# Designing a minibinder against a NUDIX domain protein

The target is a NUDIX domain-containing protein from Actinomycetes.

Target sequence: MVAMVQPHQNALIDVRILLLRGEDVLMTQLSAGRFNGRWNVPGGHASPGEDVLSASVREVREEVGLGVQPEDLVFSSVSHHRPPTRSEKVTFTFSSRSFTGEPYAAEPDRAAVVRWMSLDDLPAALMPQAAVSLKLFRQEELFHTYGLGGVSGLEAGGD

Starting binder: GIEERRAQYKALLDAYIDAEAAANGFTPEMTEVFRKEVYGLVGGTIELKVRQGKAPEALAEIIKVYADDIKDIIEAVKEYFQ

Structure prediction before any mutation:
């Protein structure tokens, strides 16, 4: 008997990296497209076959030119959410206070400004996932889920 | 304190969501899906502002930042219940 392979739900594996210096976090400002001017943190999708630690190291180097060792990435949170565009995403957020080099805009066509910002005075114009990752880090929350069918989600109707 | 400030933001956000849902003729079921989508969109930014001690009037700025995203959510909700 030949077993039928059922399609599995596909979700993007995303990583976000909170590079910390004192009370500051390293932010990048998007420089093109619909989201021009919104602030983000280094990150991106893991490639096929790439684990989340390797993806985090790669994204930090590619976007802001810093070197981070995998053992210096500290787990912060996982979020699972379904944005309005219908793509499911699982985001692993790591933090690090141990890295080498000086940050600069290594991909200026995508994000031309790199800046240390106080965790106590972040702008409103954040990419939504960056805001979630930062909020979970500040509140020391490990897990967040949102928008998977029905009427569930963060804080909405959770009273 | 923080809990009171969070409650003030939540009340204003829920009022905004209810008004937008009504303006778009959403059923109660559509409104609750819309609410959860909007909370997912803006909730992180609101919580950061709550922790920063910002008065709930900052909600207007947040909604303005995400206005196009909210419009997209409205259309996605309509399509989902079609």
């Amino acid at each position: 008997m030949v077993a039928m392979v059922q399609p599995h739900q596909n979700a993007l594996i995303d990583v976000r990296i909170l590079l910390l210096r004192g009370e500051d976090v390293l932010m990048t400002q998007l420089s093109a497209g619909r989201f021009n001017g919104r602030w983000n943190v280094p990150g991106g999708h893991a490639s096929p076959g790439e684990d989340v630690l390797s993806a985090s190291v790669r994204e930090v180097r590619e976007e802001v030119g810093l070197g981070v060792q995998p053992e210096d990435l500290v787990f912060s949170s996982v979020s699972h959410h379904r944005p309005p565009t219908r793509s499911e995403k699982v985001t692993f957020t790591f933090s690090s206070r141990s890295f080498t080099g000086e940050p600069y805009a290594a991909e200026p066509d995508r994000a031309a400004v790199v800046r240390w910002m106080s965790l106590d005075d972040l702008p409103a114009a954040l990419m939504p996932q960056a805001a979630v990752s930062l909020k979970l880090f500040r509140q020391e929350e490990l897990f967040h889920t949102y928008g998977l069918g029905g009427v569930s989600g963060l804080e909405a109707g959770g009273d | 304190g923080i809990e009171e400030r969070r409650a003030q933001y939540k009340a204003l956000l829920d009022a905004y969501i209810d008004a937008e849902a009504a303006a778009n003729g959403f059923t109660p079921e559509m409104t609750e899906v819309f609410r959860k989508e909007v909370y997912g969109l803006v909730g992180g930014t609101i919580e950061l502002k709550v922790r920063q001690g910002k008065a709930p009037e900052a909600l207007a700025e947040i909604i303005k930042v995400y206005a196009d995203d909210i419009k997209d959510i409205i259309e996605a909700v309509k399509e989902y219940f079609q």

All structures and outcomes here are computed predictions, and none has been tested experimentally.

## Along binder helices 2 and 3

The first step, Gly44Leu/Ile73Met, gives a large predicted loss, with no reliable pose. Binder Gly44, in helix 2, grazes target Ala131, Val132 and Lys135, while Ile73, in helix 3, has no persistent contact. Leucine may need more room than the glycine's site offers.

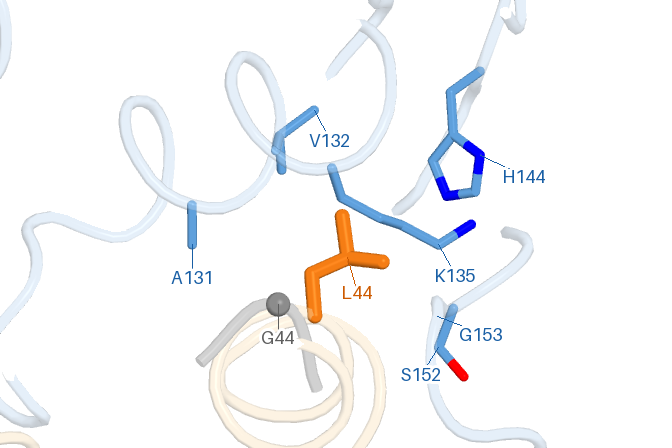
Gly44Leu near target Ala131, Val132 and Lys135, with the old side chain gray, the new one orange and target residues blue. In every panel, a dashed line is a polar contact in that particular model; the text follows the consensus of the predictions, so the two can differ.

Asp69Lys/Ala76Ile is predicted to be strongly deleterious, leaving the pose uncertain. In helix 3, binder Asp69 forms salt bridges with target Arg34 and Arg38, and Ala76 only brushes target Pro84. Reversing the charge beside those arginines plausibly turns attraction into repulsion.

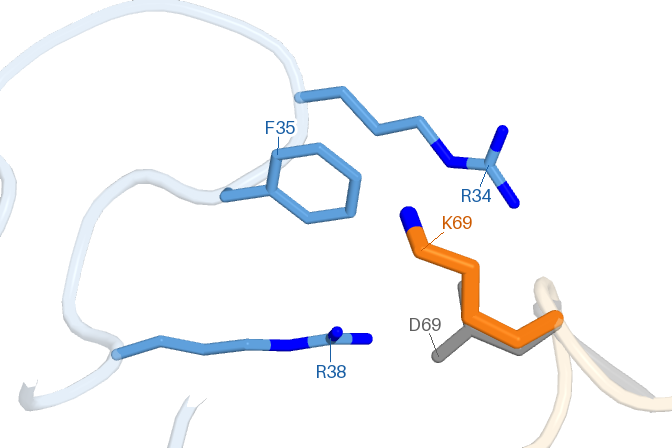
Asp69Lys, laid onto the earlier pose, near target Arg34, Phe35 and Arg38.

With Lys36Asp/Val65Arg, predicted binding is much weaker and no dependable pose emerges. Binder Lys36 rests against target Val151. Val65 contacts target Ala124 and Ala125, and its backbone hydrogen-bonds to target Arg38, so an arginine here could bring both crowding and repulsion.

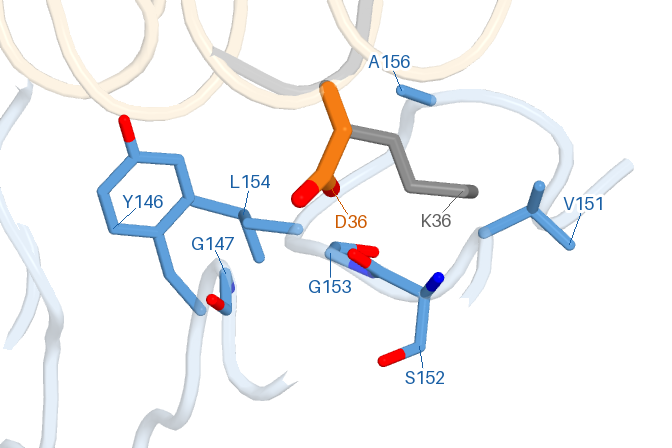
Lys36Asp, laid onto the earlier pose, near target Tyr146, Gly147 and Val151.

Glu37Gln/Leu41Met is expected to hurt. Binder Glu37 skims target Arg82, Pro83 and Pro84, whereas glutamine settles against Pro84 and Gly147. Methionine keeps leucine's contact with target Pro128. These contacts do not explain the loss, and the starting design remains the current lead.

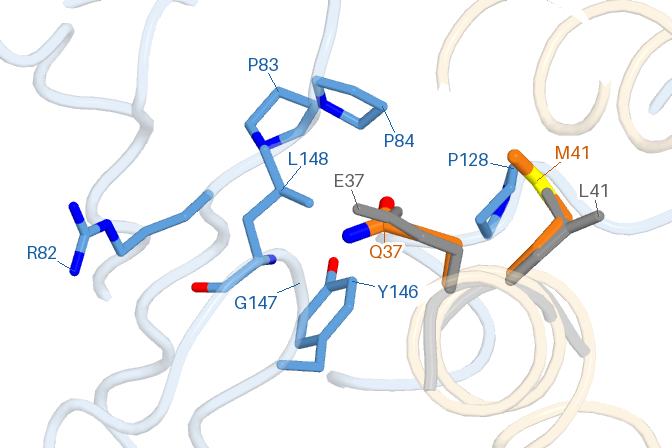
Glu37Gln/Leu41Met near target Pro84, Pro128 and Gly147.

Lys36Glu/Glu37Asp brings a predicted gain and becomes the current lead. Binder residue 36 leaves target Val151 for Pro84 and Tyr146, making a backbone hydrogen bond to the tyrosine, as binder Gly40 now does too. The shorter Asp37 lies against target Pro84 and hydrogen-bonds to the side chain and backbone of Thr85. Together, the substitutions seem to anchor this part of helix 2.

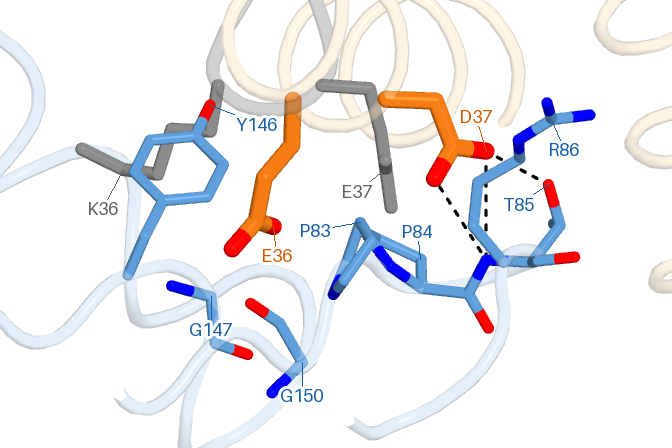
Lys36Glu/Glu37Asp near target Pro84, Thr85 and Tyr146.

For Arg6Glu/Leu48Tyr, the predicted effect is strongly negative, with no trustworthy pose. Binder Arg6, in helix 1, has no lasting contact, but Leu48 nestles among target Leu122, Ala131, Leu134 and Lys135. Tyrosine may be too bulky for this largely nonpolar pocket.

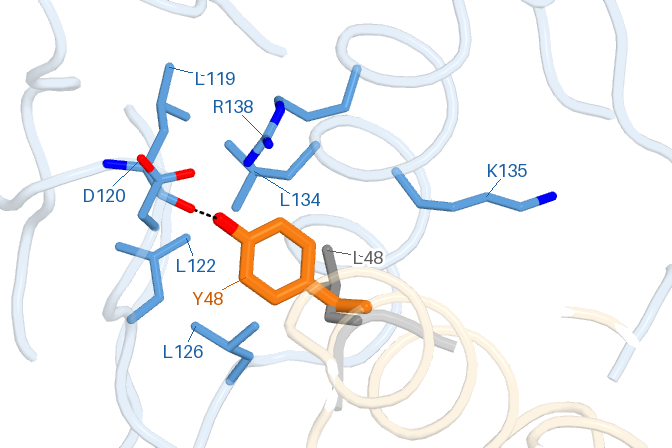
Leu48Tyr near target Leu122, Leu134 and Lys135.

Asp37Glu/Asp68Glu gives a predicted loss. Binder Glu37 keeps the hydrogen bonds to target Thr85 and adds a salt bridge to Arg86, which loses its contact with binder Ile73. Either acid at binder position 68 scarcely reaches target Arg34. An added salt bridge does not guarantee a better design.

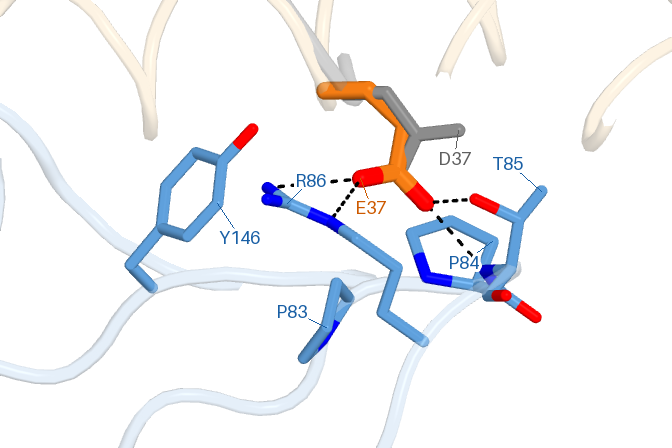
Asp37Glu near target Pro84, Thr85 and Arg86.

## The far end of helix 2 and the target's basic residues

Lys49Phe/Arg51Gln is predicted to be beneficial, and the pair joins the current lead. Binder Lys49 touches target Ala124 and hydrogen-bonds to the backbone of Leu122. Phenylalanine trades that bond for packing across Pro123 and Ala124, a nonpolar surface suited to a ring. Binder Arg51 leans on target Gln139, while glutamine only grazes it and Arg138. Removing positive charge near Arg138 may also contribute.

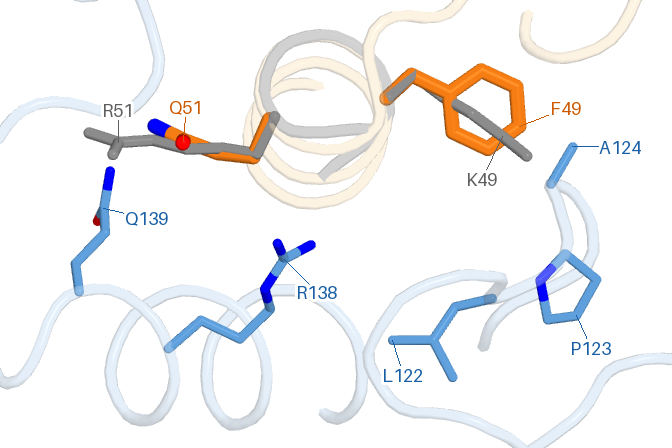
Lys49Phe/Arg51Gln near target Pro123, Ala124, Arg138 and Gln139.

Predicted binding is weaker with Gln52Asn/Ile73Gln. The shorter binder Asn52 gives up target Asp121 and a hydrogen bond to the Leu122 backbone, bonding instead to Arg138 and the Asp120 backbone. Binder residue 73 swaps packing on target Arg86 for a hydrogen bond to Thr85. Binder Asp37 and Gly40 each lose a hydrogen bond, which may offset the new ones.

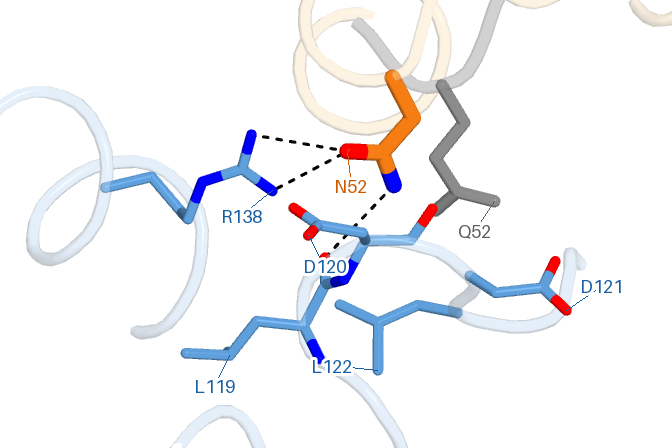
Gln52Asn near target Asp120, Asp121, Leu122 and Arg138.

A large predicted loss follows Gly43Glu/Asp69Phe. Binder Glu43 hydrogen-bonds to target His144, where glycine has no stable contact. Phe69 lies against target Phe35, Arg38, Met127 and Pro128, but forfeits the salt bridges to Arg34 and Arg38. As with lysine here, losing the acid is a likely cost.

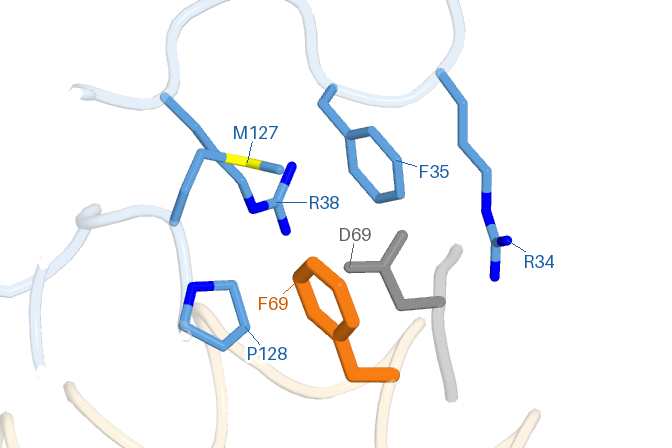
Asp69Phe near target Arg34, Phe35, Arg38 and Pro128.

The predicted effect of Glu47Asp/Ala76Val is negative. Binder Glu47 lies along target Lys135 and hydrogen-bonds to Gln139. Aspartate gains a salt bridge to Lys135 but loses Gln139, perhaps for lack of reach. Binder Val76 touches target Thr85, just as alanine does.

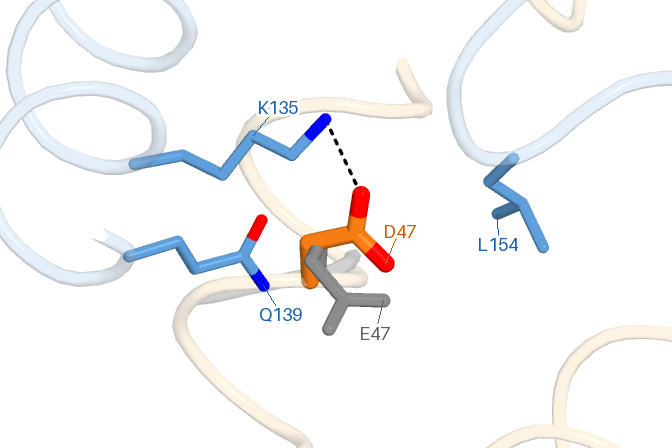
Glu47Asp near target Lys135 and Gln139.

Glu47Lys/Tyr66Phe is expected to hurt badly. Binder Lys47 also loses the Gln139 bond and puts positive charge beside target Lys135. Binder Phe66 still contacts target Arg38 and Pro128, but lacks the hydroxyl that bonds tyrosine to the Leu126 backbone. Either change could account for the loss.

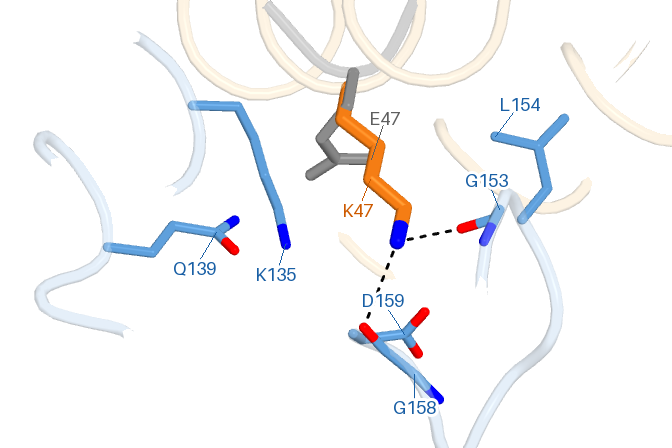
Glu47Lys near target Lys135 and Gln139.

## Around the target's Pro84 loop

Gly40Leu/Ala76Phe is predicted to be deleterious. Binder Leu40 contacts target His81, Pro83 and Tyr146 but loses glycine's backbone hydrogen bond to Tyr146. Phe76 adds target Pro84 to alanine's Thr85 contact, while binder Tyr80 loses Thr85. The extra bulk may hinder a close fit.

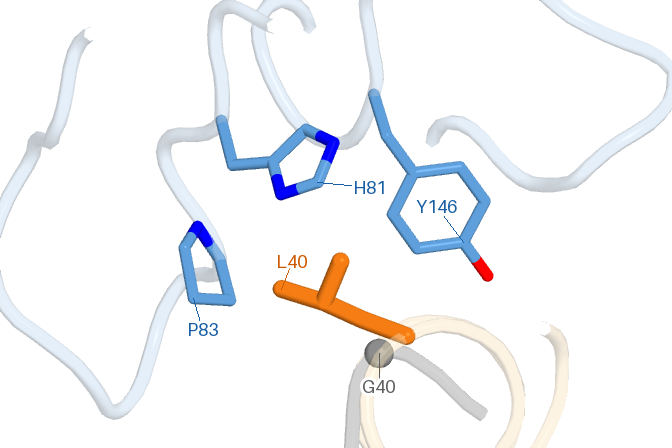
Gly40Leu near target His81, Pro83 and Tyr146.

With Asp37Gln/Phe49Tyr comes a large predicted loss. Binder Gln37 shifts toward target Gly147 and abandons Arg86 and the Thr85 hydrogen bonds, while binder Glu36 loses its bond to Tyr146. Tyr49 hydrogen-bonds to the target Ala124 backbone but leaves Pro123. Glutamine at 37 again misses Thr85, suggesting that this loop prefers an acid.

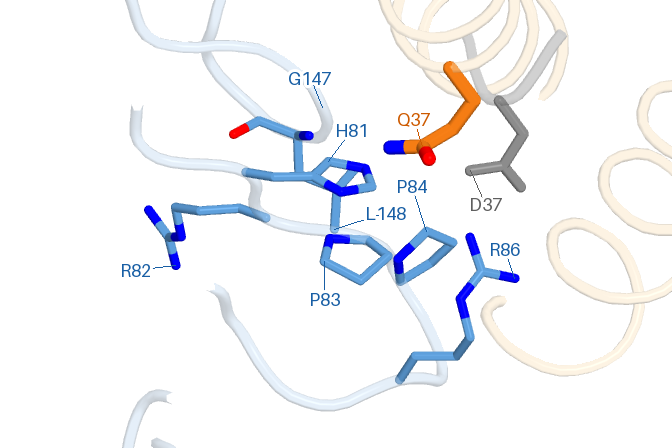
Asp37Gln near target Pro84, Arg86 and Gly147.

Arg6Asn/Leu41Lys makes predicted binding far weaker. Neither residue at binder position 6 holds a target contact. Binder Leu41 lightly touches target Pro128, whereas lysine presses against both Pro128 and the like-charged Arg86. Repulsion may unsettle the helix, as binder Glu36 also loses target Tyr146.

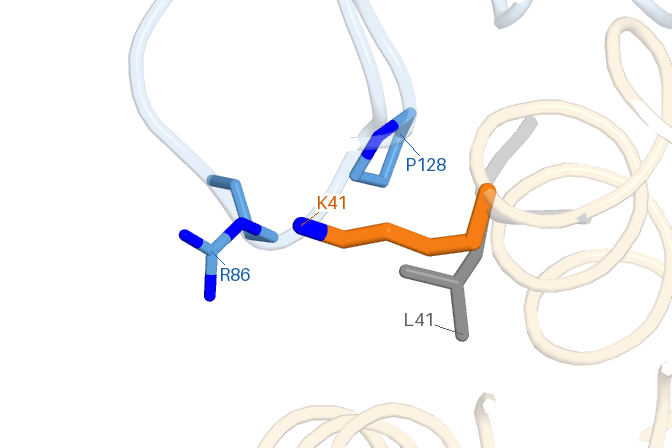
Leu41Lys near target Arg86 and Pro128.

## The Leu122 pocket and the binder's acidic residues

Leu48Ile/Tyr80Met is predicted to be neutral, so the current lead stays. Binder Ile48 keeps target Leu122, Ala131 and Lys135, though not Leu134. Met80, in helix 3, retains tyrosine's contact with target Thr85 and adds Pro84. The pocket appears to tolerate a similarly sized aliphatic residue.

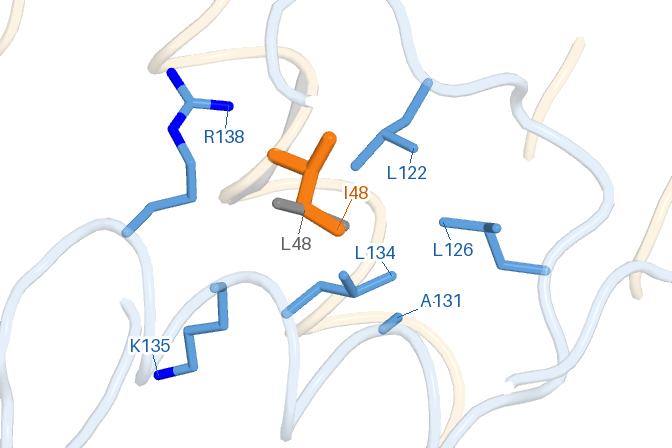
Leu48Ile near target Leu122, Ala131, Leu134 and Lys135.

Leu48Ala/Ile62Val produces a large predicted loss. Binder Ala48 loses all of leucine's lasting contacts, and the salt bridge from binder Lys54 to target Asp121 disappears. Either residue at binder position 62 only skims target Ala124, so the emptied pocket is the likelier cause.

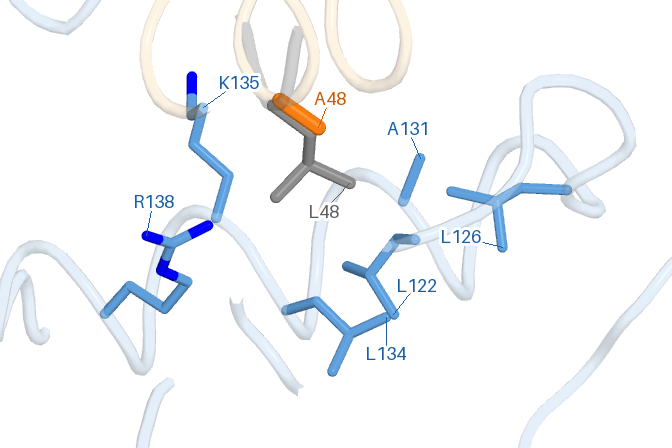
Leu48Ala near target Leu122, Ala131, Leu134 and Lys135.

Asp37Glu/Asp72Glu is expected to hurt. Binder Glu37 again keeps the bonds to target Thr85 and forms a salt bridge with Arg86, while Glu72 preserves aspartate's salt bridge to target Arg34. The contacts offer no clear explanation, though longer, more flexible acids may cost more to hold in place.

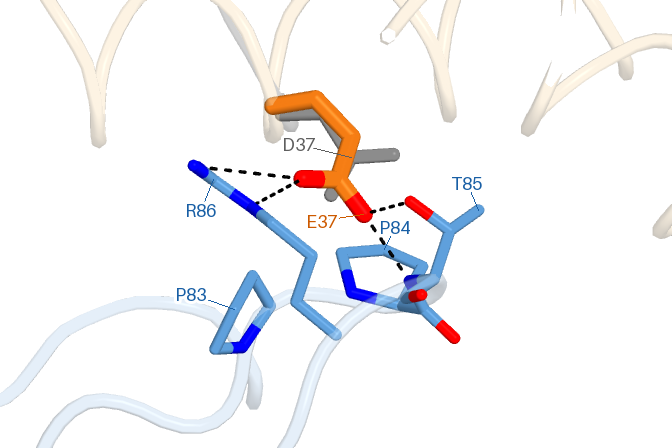
Asp37Glu near target Pro83, Thr85 and Arg86.

## What the target wants

The best design carries Lys36Glu/Glu37Asp/Lys49Phe/Arg51Gln. It shows a large predicted gain over the start, with a confidently modelled interface.

Final binder: GIEERRAQYKALLDAYIDAEAAANGFTPEMTEVFREDVYGLVGGTIELFVQQGKAPEALAEIIKVYADDIKDIIEAVKEYFQ

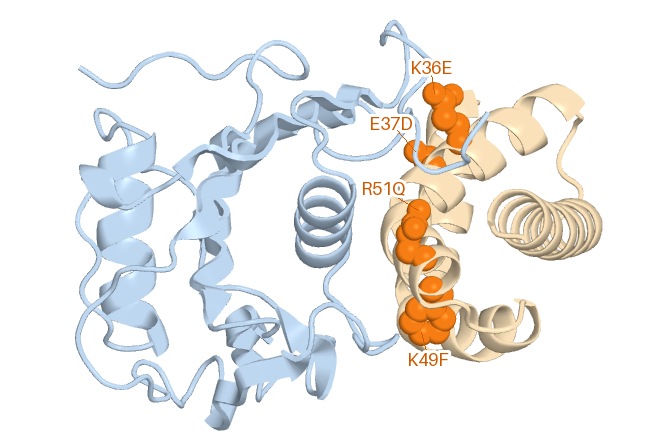
The final complex, with the target pale blue, the binder pale orange and side chains that differ from the start as orange spheres.

Every step changes a pair of residues, so preferences at single positions are inferences. On binder helix 2, the predictions favor Glu36 against target Tyr146, the short acid Asp37 at target Thr85, and glycine at 40 and 44. Further along, they favor Glu47 reaching target Gln139, leucine or isoleucine at 48 in the Leu122 pocket, and Phe49 over target Pro123 and Ala124, accompanied by Gln51 and Gln52. On helix 3, they favor keeping Val65, Tyr66 with its hydroxyl, and Asp69 and Asp72 facing the target's Arg34/Arg38 patch.

The predictions argue against positive charge at binder positions 41, 47, 65 and 69, all near basic target residues. They also disfavor bulk at 40, 44 and 76, and a much larger or smaller side chain at 48. New contacts often fail to pay off when established hydrogen bonds or salt bridges are lost.